Biochemist: The target is an SMI1/KNR4 family protein from Comamonadaceae: MEQPSSSPTVRLDEAALRAIASAYPGLAADYLAYLRDTGWGESASGCMIYSAPVPAHEIYGPDAALGGKLLLGDDFQGHCLGYDLQARCYGEVSPEGLWQPWPADQGLASYVA

The starting binder is an antibody Fv: VH: QVQLQESGPGLVKPSETLSLTCTVSGFTLLFYELHWVRQAPGKGLEWLGVIMIGVPKHYNTPFTSRLTISVDTSKNQFSLKLSSVTAADTAVYYCARDIPRYFDHWGQGTLVTVSS VL: EIVLTQSPDFQSVTPKEKVTITCRASQSGEKNLHWYQQKPDQSPKLLIKHAKYLWSGIPSRFSGSGSGTDFTLTINSLEAEDAATYYCQQYMKRDGTFGQGTKLEIK

Predicted starting complex, target first:
């Protein structure tokens, strides 16, 4: 695949970060810091990080057991990075919509680095 | 409910610029990759490009010199401009949204004819 | 760049028949392949995501399989309403490439 541009990530300004934090109280601080300091787009690991969370039910439908979960990125292969607002942990959503939580102390760095 | 609707002139003269707008409702433009796809009469689907706010735009290679995709968040719209059109650009134009990596919602499409 | 080649281009089919459509990608290792149905004068509609997972509301007579470079869409016991053109699509990063299409018509 040809590179469309030389700049793979775009940092968010403080107004955009405040809007996200307001919309999702309890969202992971390291995700917001990543958006501020590194930026959204294709990460160093090659996975995509979104500019804002996407409620998982908007993508996987109302029948999926994904209430309270947000999508934060994907691997370009159908597996999504997510965040559980209730459990306050990251996890993954498989292509069929199955949630697999990460250990509570595992942060965004393991996905983006 | 999620909706996308294309609008714009149905007729464009050769060498001029084709300009279309997709108006969205039921979701925020900030969170999704937004695509333009076209289909020449009797032909298959041809992906044109993608925009996501804050990310560099990405266009299909044959269109990189002629295509501009843009967003107006205040109007819930994203737009396509294709310059220097010829009869080969006659097609139905669709807008679509994508996340993750499949088009779950499409506009109804709008025919643009390039003719003198 | 990715090229997706579908087979056949066109098939005339009978109701209740099992129909198989193939999609071959020019590069191996891609897993983000999707199938769309487009009925005459309508927008495309997602049928199958990620090669094999049926989209919401799609009848169970549709199924998908494959991995790597070779993918298959199967319609078990075709219905008259399945007369349409079918497209495979694969992403390579942000490039959303489509196959040329397979048109099914009912005899």
């Amino acid at each position: 695949m040809e590179q469309p541009s030389s700049s793979p990530t775009v940092r968010l300004d403080e107004a955009a970060l405040r809007a996200i934090a307001s919309a999702y109280p309890g969202l992971a601080a390291d995700y917001l810091a990543y958006l501020r300091d590194t930026g959204w787009g294709e990460s160093a690991s090659g996975c995509m990080i979104y500019s804002a969370p996407v409620p998982a039910h908007e993508i996987y439908g109302p029948d999926a057991a994904l209430g309270g979960k947000l999508l934060l990125g994907d691997d370009f292969q159908g597996h999504c990075l997510g965040y559980d607002l209730q459990a306050r942990c990251y996890g993954e959503v498989s292509p069929e919509g199955l949630w697999q939580p990460w250990p509570a102390d595992q942060g965004l760095a393991s996905y983006v680095a | 409910q999620v909706q996308l609707q294309e609008s714009g002139p149905g007729l464009v003269k050769p060498s001029e610029t084709l300009s279309l707008t997709c108006t969205v409702s039921g979701f925020t433009l900030l969170f999704y990759e937004l695509h333009w796809v076209r289909q020449a009469p009797g032909k298959g689907l041809e992906w044109l490009g993608v925009i996501m706010i804050g990310v560099p735009k990405h266009y299909n290679t044959p269109f990189t010199s002629r295509l501009t995709i843009s967003v107006d968040t205040s109007k819930n719209q994203f737009s396509l401009k294709l310059s220097s059109v010829t009869a080969a650009d006659t097609a139905v134009y669709y807008c679509a949204r994508d996340i993750p990596r499949y088009f779950d919602h499409w506009g109804q499409g709008t025919l643009v004819t390039v003719s003198s | 760049e990715i090229v997706l080649t579908q087979s056949p281009d066109f098939q005339s089919v009978t109701p209740k028949e099992k129909v198989t459509i193939t999609c071959r990608a020019s590069q191996s290792g891609e897993k983000n392949l999707h199938w769309y149905q487009q009925k005459p004068d309508q927008s495309p509609k997602l049928l199958i995501k990620h090669a094999k997972y049926l989209w919401s509301g799609i009848p169970s007579r549709f199924s998908g399989s494959g991995s790597g470079t070779d993918f298959t869409l199967t319609i078990n016991s075709l219905e008259a309403e399945d007369a349409a053109t079918y497209y495979c699509q694969q992403y390579m990063k942000r490039d959303g490439t489509f196959g040329q299409g397979t048109k099914l018509e009912i005899k």

Where does it sit?

Structural biologist: Its heavy chain (HC) covers the target's Trp40, Tyr50, Ile59 and Asp74, while its light chain (LC) reaches Glu42, Gln77, Pro95 and Glu96. Binder residues carry HC or LC here, target residues go unlabelled, and numbering is sequential along each chain. All structures and outcomes are computed, not measured.

Biochemist: Does HC p.Glu33Ile with LC p.Tyr53Arg tend to improve or spoil binding?

Structural biologist: HC Glu33 has no lasting target contact; LC Tyr53 lies against Pro95 and hydrogen-bonds to Glu96. The pair is predicted to spoil binding, so the starting design remains the incumbent, our best so far. No reliable pose emerges, leaving the cause unclear.

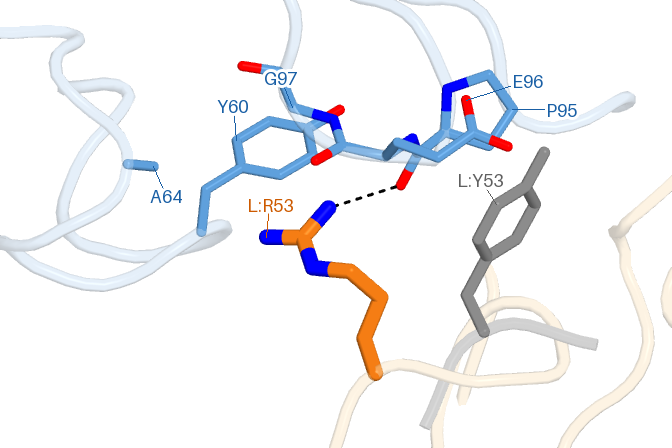
LC p.Tyr53Arg near Pro95 and Glu96, with the old side chain gray, the new one orange and target residues blue. These views use one predicted model apiece and draw its polar contacts as dashes; the text follows the consensus of the predictions, so the two can differ.

Biochemist: How does binding shift, if at all, with HC p.His58Tyr and LC p.Arg94Phe?

Structural biologist: Neither original residue touches the target consistently. Predicted binding shifts upward, and this design becomes the incumbent. The replacements find no steady partners either, so contacts don't explain the gain.

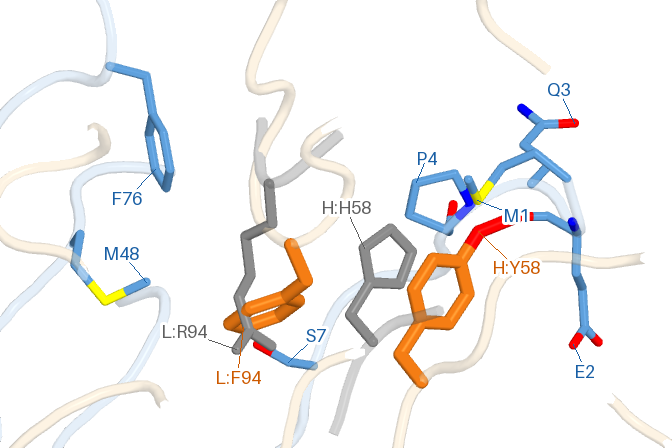
HC p.His58Tyr and LC p.Arg94Phe, shown with Gln3, Ser7, Met48 and Phe76.

Biochemist: If HC p.Gly54Val and HC p.Pro100Asn went in, would the complex be more or less stable?

Structural biologist: HC Gly54 grazes Val10, and HC Pro100 rests on Ile59 and Cys80. Less stable, by prediction, so both mutations are dropped. The pose is uncertain, but a polar amide may suit that hydrophobic patch poorly, or the other loop may need glycine's flexibility.

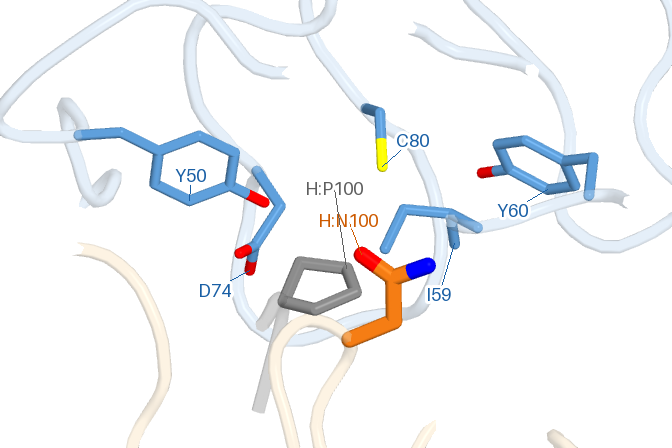
HC p.Pro100Asn, shown with Ile59, Asp74 and Cys80.

Biochemist: Do HC p.Phe31Asp and HC p.Ile99Asp improve binding or spoil it?

Structural biologist: HC Phe31 sits on Ala52, and HC Ile99 against Tyr50, Val54 and Ile59. They are predicted to spoil it badly; the incumbent stays. There is no dependable pose, though burying carboxylates against nonpolar surfaces probably costs hydration without offering a compensating charge. Either mutation could be responsible.

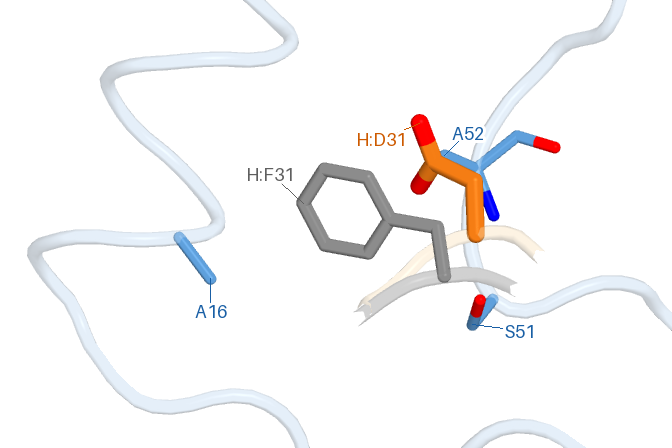
HC p.Phe31Asp laid onto the earlier design's pose, near Ser51 and Ala52.

Biochemist: Which way does binding move with HC p.Ile99Val and HC p.Arg101Ser?

Structural biologist: HC Ile99 meets Tyr50, Val54 and Ile59, while HC Arg101 leans on Phe76. Predicted binding hardly moves, so neither is kept. Valine retains only Val54, and serine has no steady partner. The binder repositions, losing packing at Cys80 and Gly78, but HC Phe31 reaches Ala19 and Ile20, and LC Lys31 forms a salt bridge with Glu42. Those gains may offset the losses.

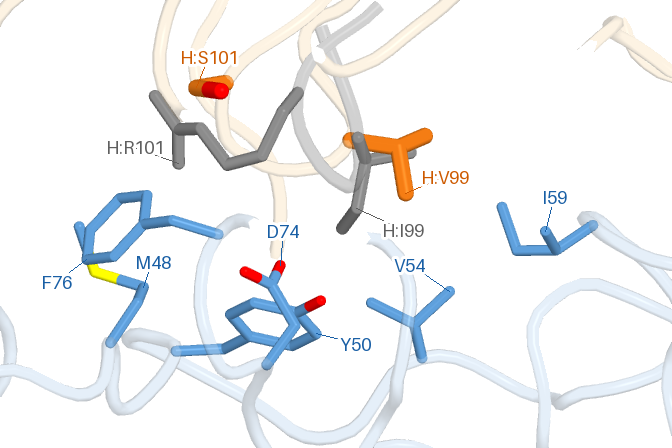
HC p.Ile99Val and HC p.Arg101Ser, shown with Tyr50, Val54, Asp74 and Phe76.

Biochemist: Would HC p.Tyr58His with LC p.Phe94Trp make the complex more or less stable?

Structural biologist: Both current residues lack persistent target contacts. About equally stable in the model, and the incumbent stands. The pose shifts and the tryptophan brushes Met48, apparently too lightly for its larger ring to help.

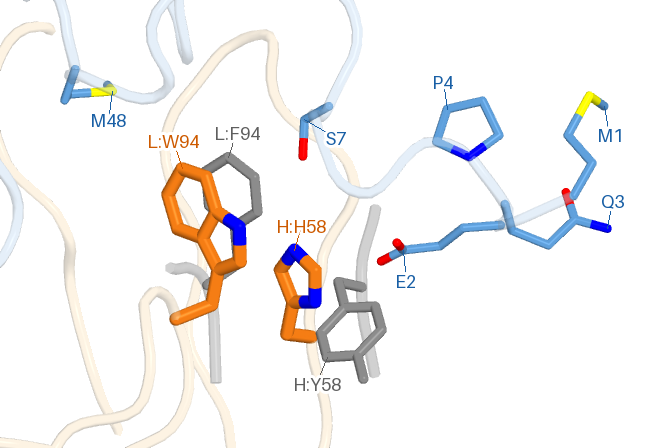
LC p.Phe94Trp and HC p.Tyr58His, shown with Gln3, Ser7 and Met48.

Biochemist: Does LC p.Tyr53Val with LC p.Asp95Asn tend to help or harm binding?

Structural biologist: LC Tyr53 covers Pro95 and Glu96, and LC Asp95 just reaches Pro4. The prediction suggests neither, so they aren't adopted. Valine still meets Pro95, while asparagine has no regular contact. A smaller nonpolar side chain seems adequate beside Pro95.

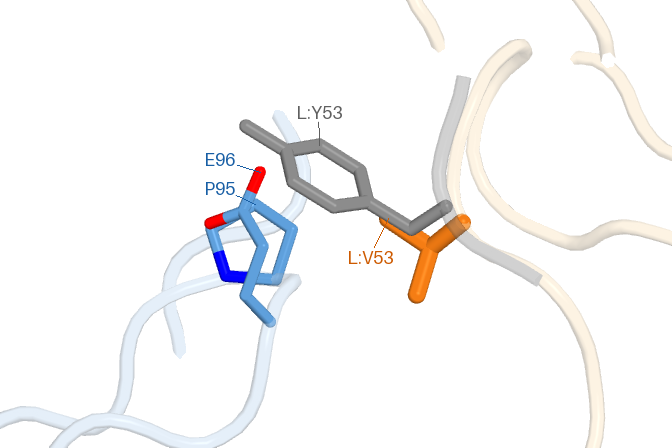
LC p.Tyr53Val beside Pro95 and Glu96.

Biochemist: Does binding shift with HC p.Tyr58Lys and LC p.Phe94Asn?

Structural biologist: Neither ring has a steady target partner. Computed binding stays about level, and the incumbent remains. The new residues also lack partners, the pose moves, and HC Pro100 loses Cys80. Since the rings seem dispensable, the earlier gain may have come from removing LC Arg94, though no design isolates that.

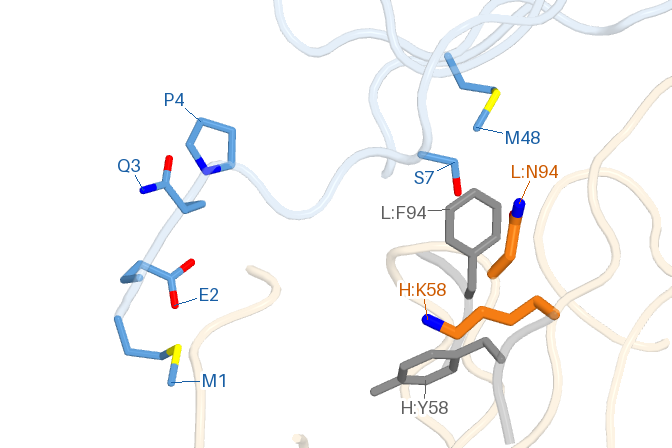
HC p.Tyr58Lys and LC p.Phe94Asn, shown with Gln3, Pro4, Ser7 and Met48.

Biochemist: With HC p.Phe31Tyr and LC p.Ser56His, is the complex more or less stable?

Structural biologist: HC Phe31 rests on Ala52, while LC Ser56 makes no sustained contact. More stable, the model predicts, making this the incumbent. Tyrosine spans Ser51 as well as Ala52, and histidine grazes Tyr60. Keeping the ring while extending its reach plausibly helps, but either mutation may contribute.

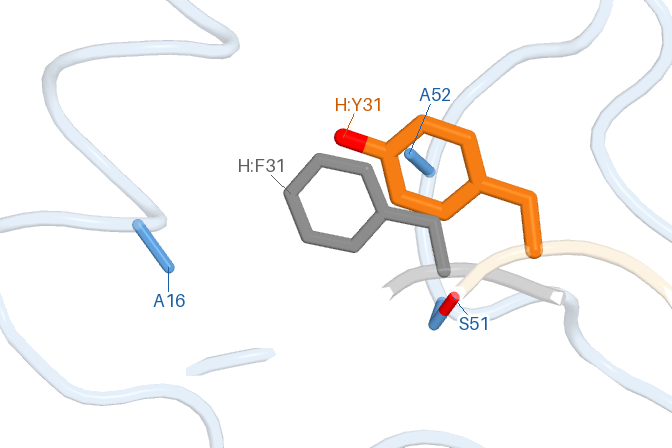
HC p.Phe31Tyr, shown with Ala16, Ser51 and Ala52.

Biochemist: Would HC p.Arg101Ile and LC p.Tyr53Asp improve or spoil binding?

Structural biologist: In this incumbent, HC Arg101 lies against Phe76 and forms a salt bridge with Asp74; LC Tyr53 covers Pro95 and Glu96. They spoil predicted binding severely and are discarded. No trustworthy pose results. Isoleucine cannot make the salt bridge, and aspartate may repel Glu96. Serine was tolerated at HC 101 in an earlier design, so losing arginine may not be the whole explanation.

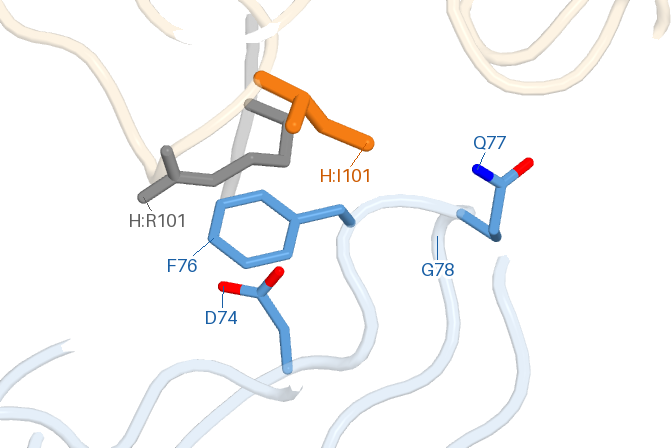
HC p.Arg101Ile laid onto the earlier design's pose, near Asp74 and Phe76.

Biochemist: How does binding respond to HC p.Ile53Phe and HC p.Pro100Ile?

Structural biologist: HC Ile53 only skims Trp40, and HC Pro100 contacts Ile59, Asp74 and Cys80. Predicted binding shifts sharply upward, and both carry forward. Phenylalanine spreads across Trp40, Met48, Tyr50 and Ser51, while isoleucine keeps proline's partners and adds Tyr60. Elsewhere, HC Pro56 gains Trp40 and HC Ile99 regains Ile59, although LC Phe94 loses a contact with Met48. The larger hydrophobic side chains probably fill both patches better and shield them from water; their contributions can't be separated.

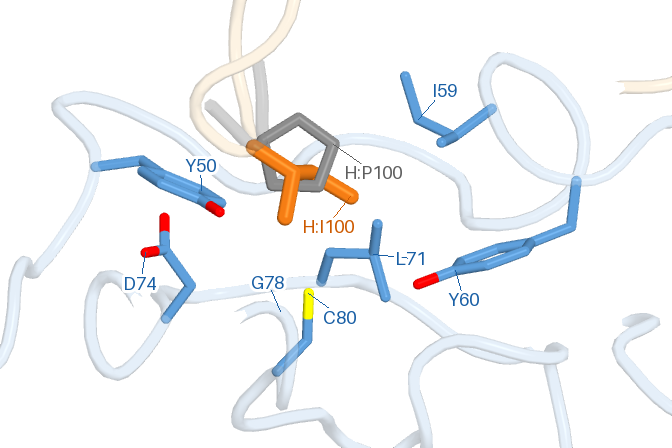
HC p.Pro100Ile among Ile59, Tyr60, Asp74 and Cys80.

Biochemist: If HC p.Pro56Leu and LC p.Lys31Ser went in, would stability rise or fall?

Structural biologist: HC Pro56 touches Trp40, and LC Lys31 hydrogen-bonds through its backbone to Gln77. Modelled stability rises, giving a new incumbent. Leucine reaches Pro8 and Val10 as well as Trp40; serine keeps the backbone bond and adds a side-chain bond to Gln77. Broader nonpolar packing and a well-placed hydroxyl apparently outweigh losing HC Phe53's contact with Met48 and a hydrogen bond from HC Tyr58 to Ser7.

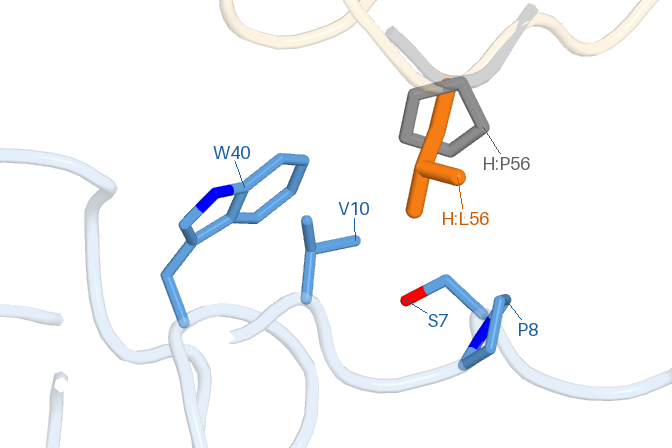
HC p.Pro56Leu beside Pro8, Val10 and Trp40.

Biochemist: Do LC p.Lys49Phe and LC p.Lys93Asn tend to improve or spoil binding?

Structural biologist: LC Lys49, in the framework, hydrogen-bonds to Pro95's backbone. LC Lys93 lies along Phe76 and forms a salt bridge with Glu42. Predicted binding suffers greatly, so the lysines stay. Phenylalanine touches Pro95 but cannot donate that bond, and asparagine disengages. HC Leu56 also loses Pro8, and HC Ile100 loses Tyr60 and Gly78. One or both lysines probably help anchor the whole pose.

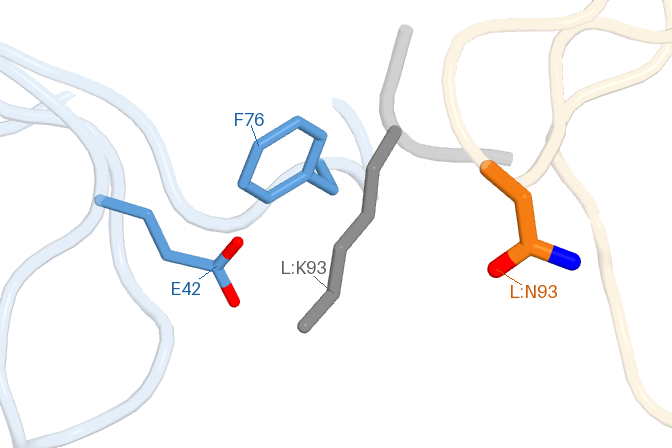
LC p.Lys93Asn, shown with Glu42 and Phe76.

Biochemist: How does binding shift, if at all, with LC p.His50Asn and LC p.Tyr53Val?

Structural biologist: LC His50 meets Gln77 and Gly78, and LC Tyr53 meets Pro95 and Glu96. No real shift is predicted, and the incumbent holds. Asparagine now touches Pro95, and valine Glu96. HC Tyr58 recovers its bond to Ser7, while HC Leu56 loses Val10 and LC Ser31 loses a bond to Gln77. It looks like an even trade.

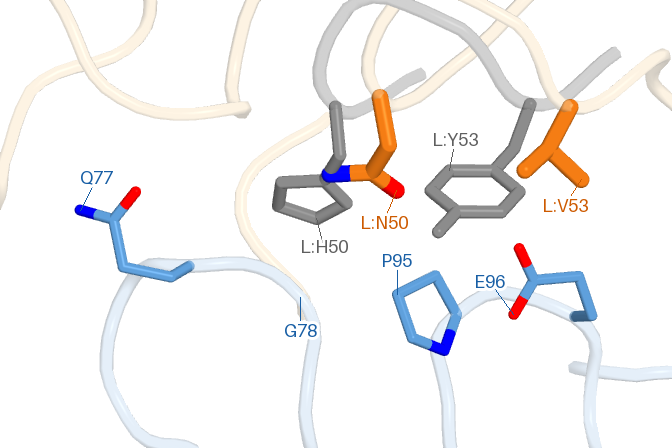
LC p.His50Asn and LC p.Tyr53Val, shown with Gln77, Gly78, Pro95 and Glu96.

Biochemist: Would HC p.Ile99Val with LC p.Glu30Gly leave the complex more or less stable?

Structural biologist: HC Ile99 sits against Tyr50 and Ile59, and LC Glu30 against Gln77. Less stable, by prediction, so neither is retained. Valine loses Tyr50, glycine scarcely reaches Gln77, and LC Ser31 loses a bond there, although LC Phe94 gains Phe76. Because this valine was tolerated in another pairing, loosening around Gln77 may matter more, but that is uncertain.

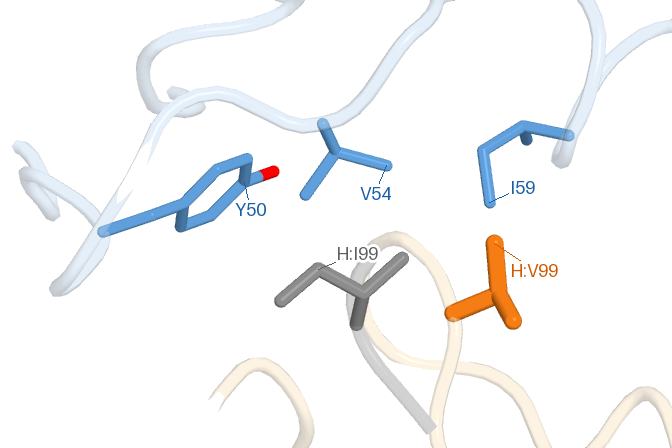
HC p.Ile99Val, shown with Tyr50, Val54 and Ile59.

Biochemist: Which design is best overall?

Structural biologist: The one combining HC p.Phe31Tyr, p.Ile53Phe, p.Pro56Leu, p.His58Tyr and p.Pro100Ile with LC p.Lys31Ser, p.Ser56His and p.Arg94Phe. It is predicted to bind far better than the start, with a confidently modelled interface.

Its sequence is: VH: QVQLQESGPGLVKPSETLSLTCTVSGFTLLYYELHWVRQAPGKGLEWLGVIMFGVLKYYNTPFTSRLTISVDTSKNQFSLKLSSVTAADTAVYYCARDIIRYFDHWGQGTLVTVSS VL: EIVLTQSPDFQSVTPKEKVTITCRASQSGESNLHWYQQKPDQSPKLLIKHAKYLWHGIPSRFSGSGSGTDFTLTINSLEAEDAATYYCQQYMKFDGTFGQGTKLEIK

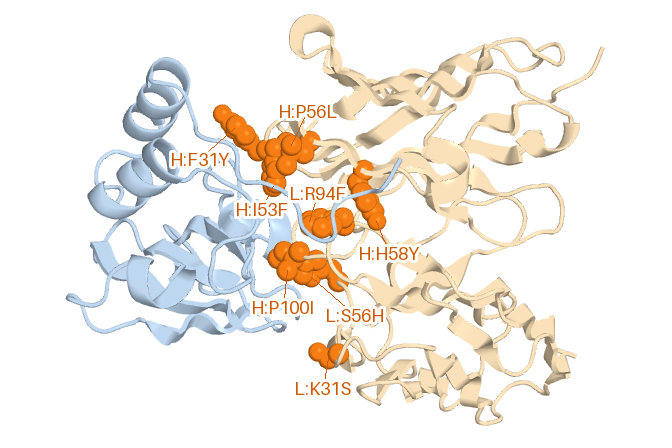
The whole final complex, with the target pale blue, the binder pale orange and side chains that differ from the start as orange spheres.

Biochemist: What does this target want from a binder?

Structural biologist: The predictions favor hydrophobic heavy-chain packing: an aromatic at HC 53 against Trp40 and Tyr50, leucine at HC 56 reaching Pro8 and Val10, isoleucines at HC 99 and 100 around Ile59, and a ring at HC 31 over Ala52. Around that, they favor matched polar partners: lysines at LC 93 for Glu42 and LC 49 for Pro95's backbone, and a small hydrogen-bonding residue at LC 31 for Gln77, with LC Glu30 retained beside it. HC Arg101 suits Asp74, though it may be replaceable.

HC 58 and LC 94 accept varied side chains, and LC 53 tolerates valine. The predictions argue against charge at LC 53, aspartate or asparagine on the hydrophobic patches, and removing those lysines together. Since the mutations came in pairs, each single-position preference remains an inference.